# Designing a minibinder for a nitrite reductase small subunit

The chemical problem at this site was to cover greasy side chains that lay among positive charges and exposed backbone. A binder had to bury the hydrophobic patch without leaving the polar groups around it short of partners. The target was the small subunit of an assimilatory nitrite reductase (NAD(P)H) from an unclassified Candidatus Hydrogenedentes, possibly just one domain of it, and the binder was a helical protein of 68 residues.

Target sequence: MQGKMIKAAKVSDFENRCVRSVRILGRHVAIIKNPDGSFRAMEGGCKHQNADLTTGKVSNGIVTCSWHGWQYDIESGACVQGGSASLRPYACRVEGDDILISLQPVDPDASSSSFVPFE

Starting binder: DEFRRLAREGSPDVAIIIRMFLEQRRRLRRSRRAAMDFWRDLINLREQLPHDRIFLRFMRLFRRRILQ

Structure prediction before any mutation:
């Protein structure tokens, strides 16, 4: 299904930061600027009760949710402690100064064109 | 109720949007700031759904029932 895209952030907002948390249709989304200057987006809400994961502690590439301690691998989105649901990516596209994302997270089994290296 | 009816009648994309609203209806009724933020996202999406009758009906119902 071709999904609609929504404006989530502006490219110019990432001149002095690499990560921004936004709320889109009530969901927390983490927008990330890669080292190469490209952008990606992923679920920024804890799968337990939608706590904002950007308020959590990060240690050794693992974010710990501040509410109930569920833990996620930042690179893969995998839930490594708490539950089995992973943080999923959103389709992400830049149009001029606008960063657009899909309405829903995409299937992690998506093609290589939707894969963004974390290294 | 009327929101659920619209979700059943709408296209897959519109049904998704309405279900996202339904999951958060209590929060949106309790917080005007949250409701206004959701509304701004709906306006953003309207640019891509300008003639979708069910989506426009959802927006009118949202404005009437959730925004005061």
């Amino acid at each position: 299904m071709q999904g609609k895209m929504i404006k989530a952030a502006k490219v110019s907002d990432f001149e002095n930061r690499c990560v921004r948390s936004v709320r889109i249709l009530g969901r927390h989304v983490a927008i990330i600027k890669n080292p190469d200057g490209s952008f990606r987006a992923m679920e920024g809400g804890c799968k337990h009760q939608n706590a904002d994961l950007t308020t959590g502690k990060v240690s050794n590439g693992i974010v710990t949710c501040s509410w109930h301690g569920w833990q996620y691998d930042i690179e893969s989105g995998a839930c490594v402690q708490g539950g089995s649901a992973s943080l999923r990516p959103y389709a992400c596209r830049v149009e001029g100064d606008d960063i657009l994302i899909s309405l829903q997270p995409v299937d992690p089994d998506a093609s290589s064109s939707s894969f963004v290296p974390f290294e | 109720d009327e929101f659920r009816r619209l979700a059943r009648e709408g296209s897959p994309d519109v049904a998704i949007i309405i279900r996202m609203f339904l999951e958060q209806r209590r929060r949106l009724r309790r917080s005007r700031r949250a409701a206004m933020d959701f509304w701004r996202d709906l306006i953003n999406l309207r640019e891509q759904l300008p003639h979708d009758r069910i989506f426009l009906r959802f927006m009118r119902l949202f404005r009437r029932r959730i925004l005061q």

All structures and outcomes here were computed, and none was checked by experiment.

The target presented Ile6, Lys7, Arg23, Ile24 and Arg27 on strands, and Lys4, Leu25, Gly26, Leu103 and Gln104 on loops. The starting binder met them with its second and third helices. Each step was compared with the working design, meaning the best one up to that point.

## The Leu25 loop and its charged flanks

Step 1 put leucine in place of the binder's Gln24, on helix 2, and the design ranked far worse. Glutamine had hydrogen-bonded to the backbone of target Leu25 while resting against Gly26. With leucine, the complex could not be modelled reliably. A hydrocarbon side chain cannot make that bond, which may explain the result.

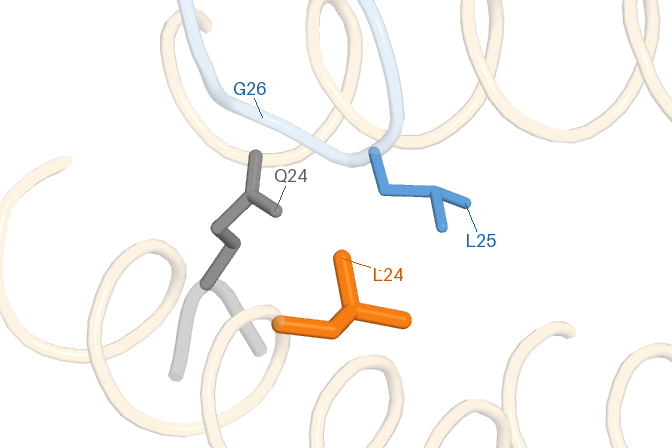
Leucine in place of Gln24 beside target Leu25 and Gly26, with the old side chain gray, the new one orange and target residues blue. Dashes in these pictures mark polar contacts in a single prediction; the description keeps to bonds found in a majority of the models.

Step 2 tried serine in place of the binder's Asp41, on helix 3, and computed binding went up. Like aspartate, serine touched target Leu25 and hydrogen-bonded to its backbone. A small neutral hydroxyl probably did this at a lower cost than a partly buried charge. Elsewhere, binder Ile17 reached target Leu25, binder Gln48 reached Ile6, and binder Asp37 formed a salt bridge with Arg23. Ser41 entered the working design.

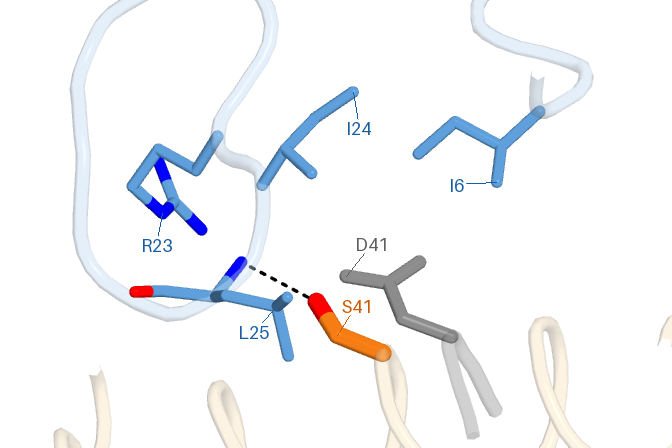
Serine in place of Asp41, with target Ile6, Arg23, Ile24 and Leu25.

In step 3, the binder received glutamate in place of Asp37 and isoleucine in place of Ser41, and predicted binding was much weaker. No dependable bound structure emerged. Glutamate retained the charge that had paired with target Arg23, whereas isoleucine added bulk and removed the hydroxyl facing the Leu25 backbone. That made isoleucine the likelier cause, though the two mutations were not separated.

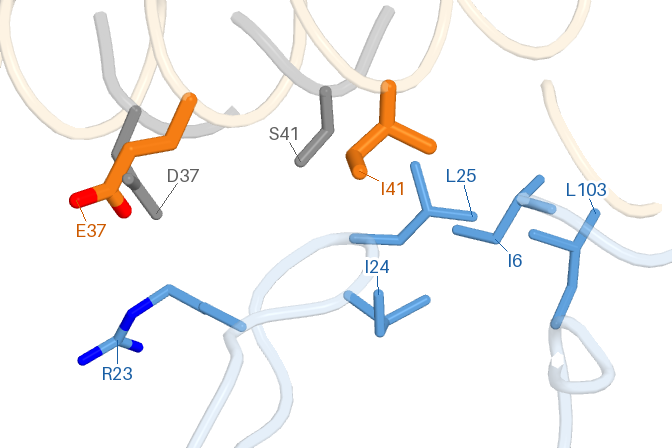
Isoleucine in place of Ser41 and glutamate in place of Asp37, with target residues including Arg23, Ile24 and Leu25.

Histidine in place of the binder's Gln24, in step 4, was predicted to be harmful. It only grazed target Leu25 and Arg27, and the backbone hydrogen bond was gone. Polarity alone was apparently insufficient, perhaps because a rigid ring could not reach where the flexible amide had.

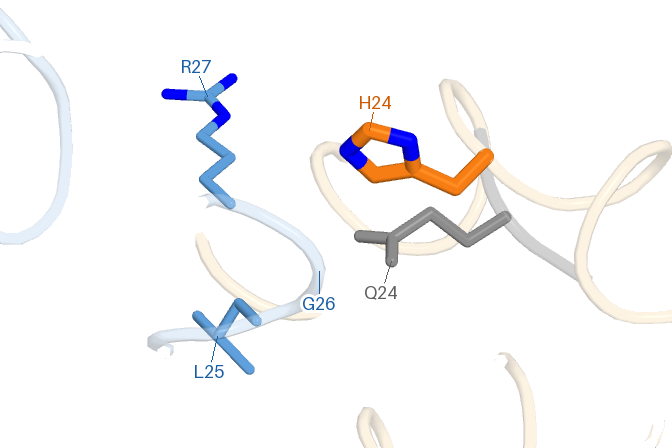
Histidine in place of Gln24, near target Leu25, Gly26 and Arg27.

Step 5 combined aspartate in place of the binder's Glu23 with arginine in place of its Asp37, and the ranking was about the same. The shorter acid on helix 2 kept the salt bridge to target Arg27. Arg37 lay against target Arg23, so an attraction became a meeting of like charges, while binder Gln48 gained contact with Lys7. The Arg23 salt bridge therefore seemed dispensable, as exposed ion pairs often are. Neither mutation was kept.

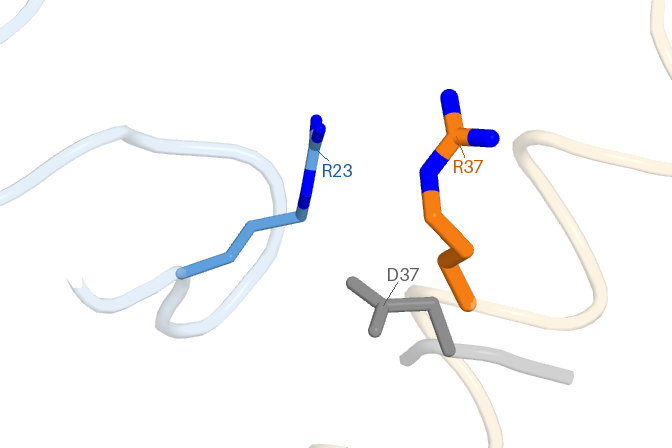
Arginine in place of Asp37, next to target Arg23.

## Packing between Leu25 and Lys4

With leucine in place of Phe38 and phenylalanine in place of Leu49, the binder of step 6 was predicted to bind more weakly. Position 38, on helix 3, still touched target Leu25, and position 49, in the following loop, still touched Lys4. Other contacts shifted: binder Asp13 left target Leu103, binder Ile17 left Leu25, and binder Gln48 left Ile6. Gln48 gained a bond to the backbone of target Met5 and binder Asn44 reached Ile6, but these apparently did not compensate. Neither mutation could be blamed individually.

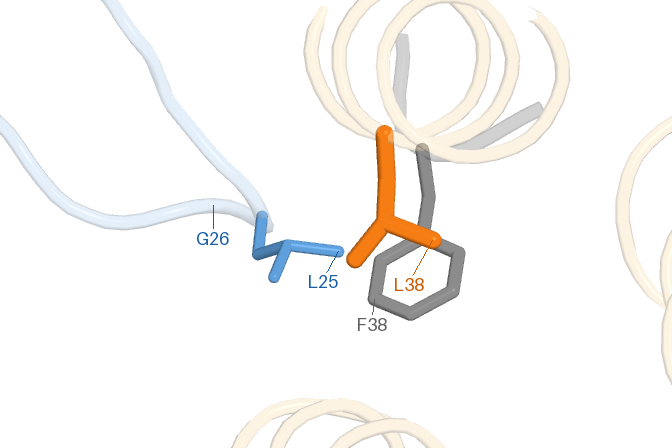
Leucine in place of Phe38, with target Leu25 and Gly26.

Step 7 placed isoleucine in place of the binder's Met20, on helix 2, and predicted binding was stronger. It kept methionine's contacts with target Leu25 and Arg27 and added Gln104. Binder Gln48 picked up target Lys7, although binder Leu45 lost Leu103. A shorter, branched side chain may have fitted here with less flexibility to give up on binding. Ile20 was carried forward.

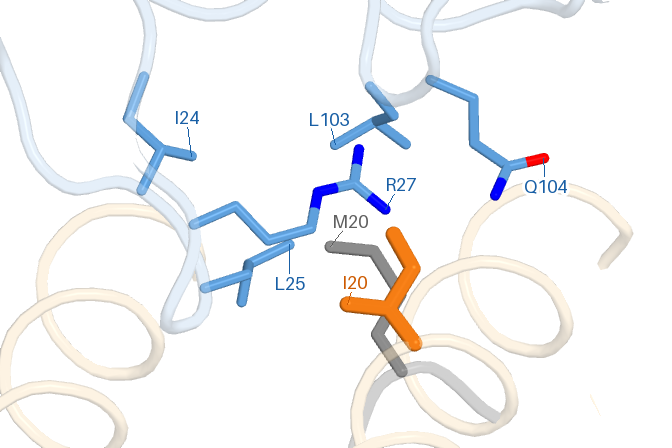
Isoleucine in place of Met20, among target Leu25, Arg27, Leu103 and Gln104.

Step 8 brought glutamate in place of the binder's Asp13 and threonine in place of its Ile20, and the pair was predicted to be helpful. Glu13, on helix 2, still lay against target Lys4 and Leu103, but without aspartate's bond to the Lys4 backbone. Thr20 held on to target Leu25 and Arg27 and released Gln104. Binder Leu45 regained target Leu103 as binder Ile17 lost it, and a backbone bond from binder Gln48 to Lys4 disappeared.

These contacts did not readily explain the gain. Threonine's mix of methyl and hydroxyl might have suited a spot between a leucine and an arginine, but its share of the credit was unknown. Both mutations joined the working design.

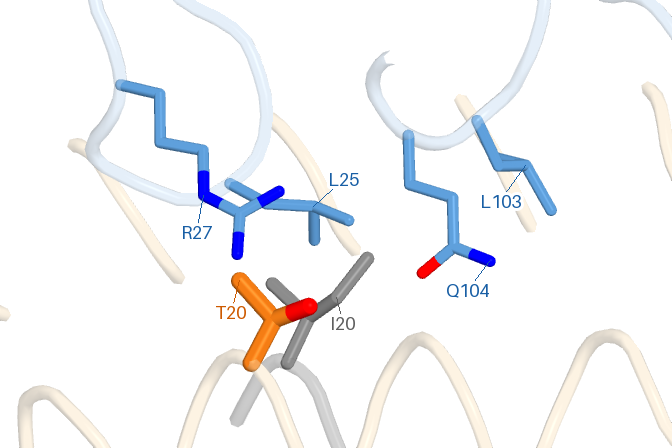
Threonine in place of Ile20, with target Leu25, Arg27, Leu103 and Gln104.

## The Lys4 to Lys7 edge

Step 9 tested phenylalanine in place of the binder's Leu49 alone, and computed binding went down. The ring touched target Lys4, as leucine had. However, binder Thr20 lost target Leu25, binder Leu45 lost Leu103, and binder Gln48 lost its bond to the Lys7 backbone. New hydrogen bonds from binder Glu13 to the Lys4 backbone and from Thr20 to target Arg27 did not offset this, nor did Ile17's return to Leu103. The larger residue may have nudged the binder out of position, and could also have contributed to the decline in step 6.

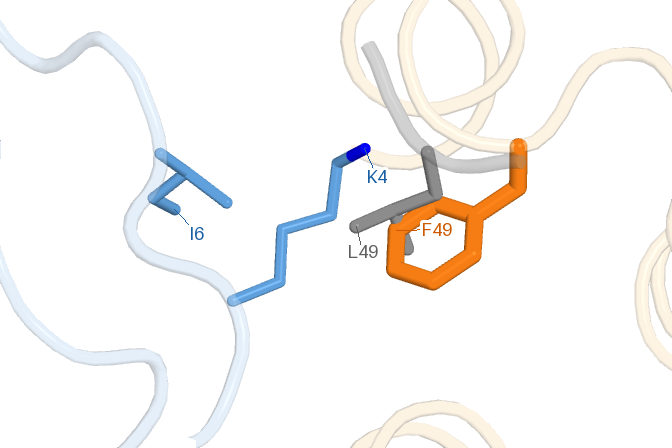
Phenylalanine in place of Leu49, near target Lys4 and Ile6.

Tyrosine in place of the binder's Leu45, on helix 3, was predicted to be harmless in step 10, with the ranking roughly unchanged. Tyrosine kept target Ile6 and Leu103, gave up Leu25, and reached Gly3, hydrogen-bonding to its backbone. Binder Asn44 gained a bond to the target's Lys7 backbone as binder Gln48 lost its own, and binder Thr20 slipped off Leu25. Gains and losses seemed to balance, and the working design retained Leu45.

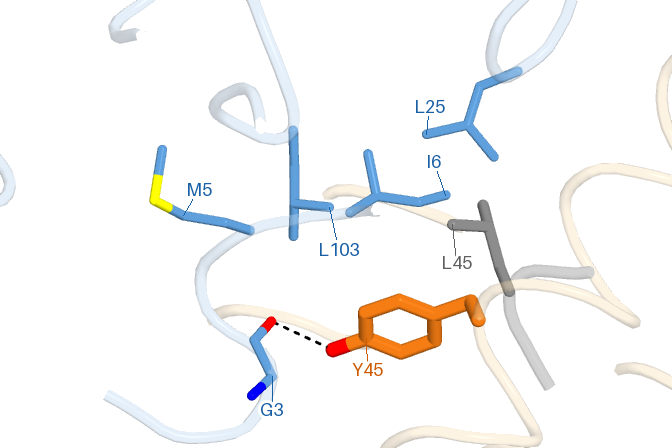
Tyrosine in place of Leu45, with target Gly3, Met5, Ile6, Leu25 and Leu103.

Step 11 used asparagine in place of both Gln24 and Gln48 of the binder, and the result ranked far worse. The glutamines had bonded to the target backbone at Leu25 and Lys7, respectively. Their replacements yielded no trustworthy binding mode. Asparagine has the same amide on a chain one carbon shorter, so lost reach was a plausible cause at either position or both.

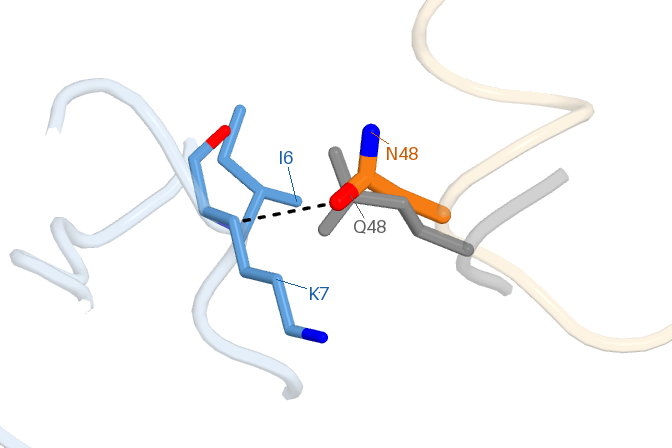
Asparagine in place of Gln48, beside target Ile6 and Lys7.

## Helix 3 and the loop that follows it

In step 12, valine went in place of the binder's Phe38 and serine in place of its Leu49, and computed binding fell sharply. Val38 still touched target Leu25, while Ser49 hydrogen-bonded to Lys4 where leucine had packed against it. Both mutations removed hydrophobic surface, and valine also favors helices less. Either might have mattered, and the new hydrogen bond did not rescue the pair.

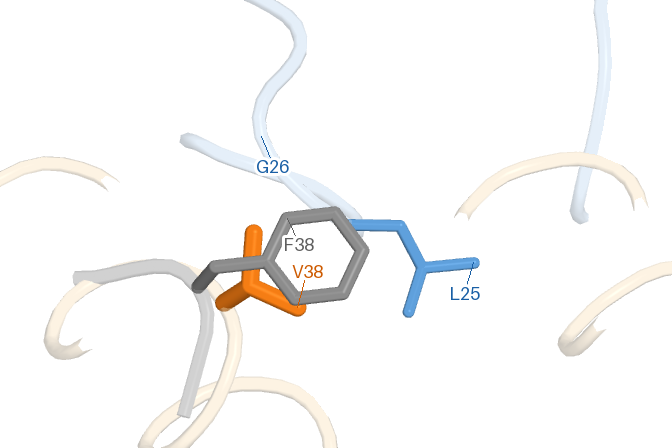
Valine in place of Phe38, with target Leu25 and Gly26.

Step 13 paired serine in place of the binder's Phe38 with aspartate in place of its Pro50, and the design was predicted to bind much more weakly. Its placement on the target became uncertain. Phe38 had covered target Leu25, whereas Pro50 had only brushed Lys4. Losing the hydrophobic cover was the more obvious explanation, although removing proline could also have altered the binder's loop.

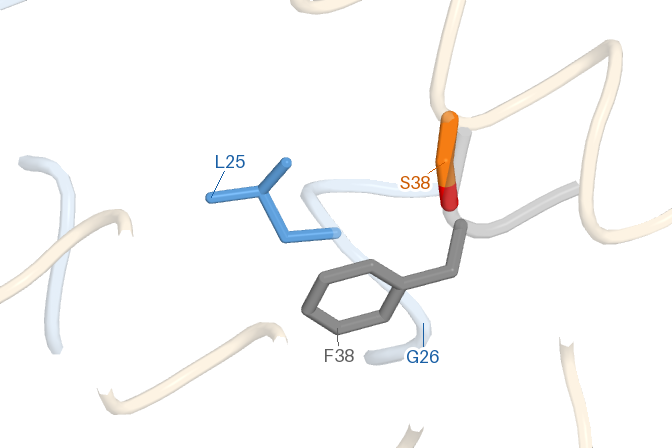
Serine in place of Phe38, near target Leu25 and Gly26.

Glutamate in place of the binder's Gln48, in step 14, was predicted to be very harmful. Glutamine had packed against target Ile6 and Lys7 and bonded to the Lys7 backbone. Glu48 made only a hydrogen bond from its own backbone to Lys4. Binder Thr20 also lost target Leu25, while binder Ile17 gained Leu103. Despite the nearby lysines, the position seemed to need a neutral amide, which can donate a hydrogen bond as a carboxylate cannot.

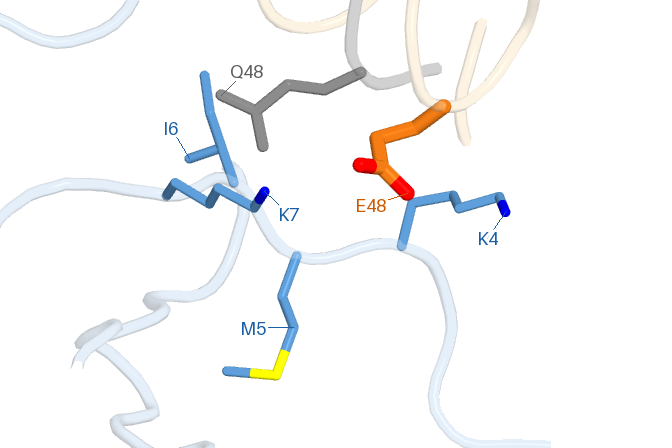
Glutamate in place of Gln48, along target Lys4, Met5, Ile6 and Lys7.

Step 15 put methionine in place of the binder's Phe38, and computed binding stayed about level. Methionine took over the contact with target Leu25. Binder Ser41 stopped packing on that residue, and binder Glu13 gained a bond to the Lys4 backbone. An aromatic ring thus appeared unnecessary if the side chain was long and hydrophobic. The working design kept Phe38.

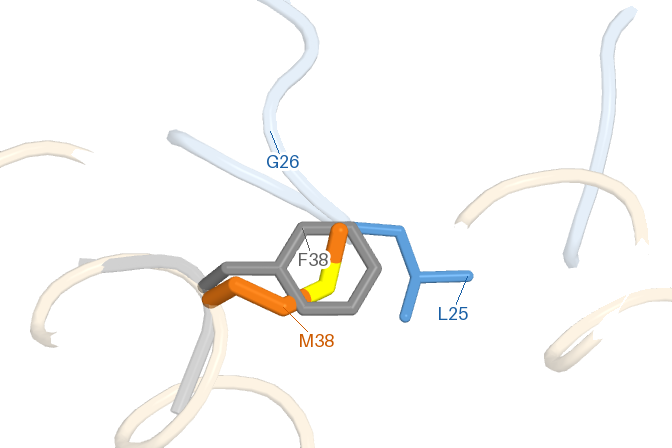
Methionine in place of Phe38, with target Leu25 and Gly26.

With threonine in place of the binder's Ser41, in step 16, predicted binding was far weaker. Threonine preserved both the packing on target Leu25 and the bond to its backbone, and it also touched Ile24, so lost contacts at this position could not explain the drop. Its extra methyl may have crowded the site or strained the helix. That would also fit step 3, since isoleucine branches at the same carbon. Ser41 stayed.

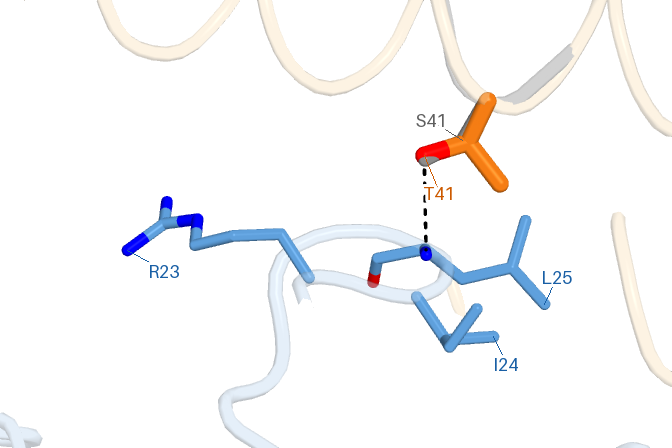
Threonine in place of Ser41, against target Arg23, Ile24 and Leu25.

## The interface as a whole

The best design was the one from step 8, with glutamate in place of Asp13, threonine in place of Met20 and serine in place of Asp41. It ranked far better than the starting binder, and its interface was predicted with confidence.

Final binder: DEFRRLAREGSPEVAIIIRTFLEQRRRLRRSRRAAMDFWRSLINLREQLPHDRIFLRFMRLFRRRILQ

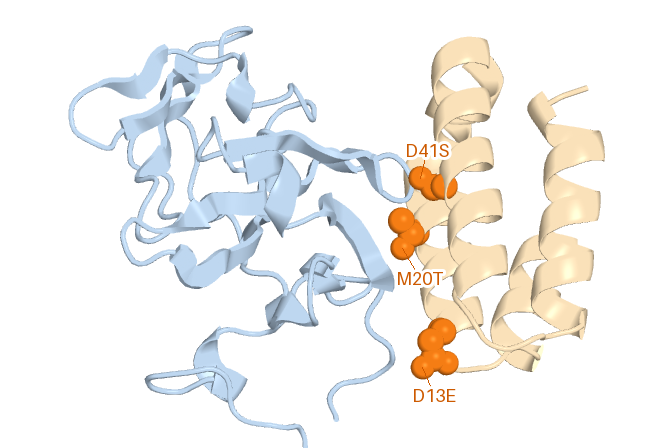
The final complex, with the target pale blue, the binder pale orange and the side chains that differ from the start shown as orange spheres.

The predictions favored a binder that surrounded target Leu25 with Ile17, Thr20, Phe38 and Leu45 while hydrogen-bonding to its backbone through Gln24 and Ser41. Binder position 24 did best with glutamine, and position 41 with a small, neutral, unbranched side chain. Position 38 accepted phenylalanine or methionine, while smaller residues appeared only in paired mutations that ranked worse. At position 20, compact branched residues were favored, with threonine tested only alongside Glu13.

Along the target's Lys4 to Lys7 edge, the predictions favored binder Gln48 for the backbone bond, leucine at 49, and leucine or tyrosine at 45. Charge pairing with target Arg23 appeared optional, and the salt bridge to target Arg27 formed with either acid at binder position 23. The changes to avoid were replacing or shortening the two glutamines, branching at 41, stripping hydrophobic surface from 38, and putting phenylalanine at 49.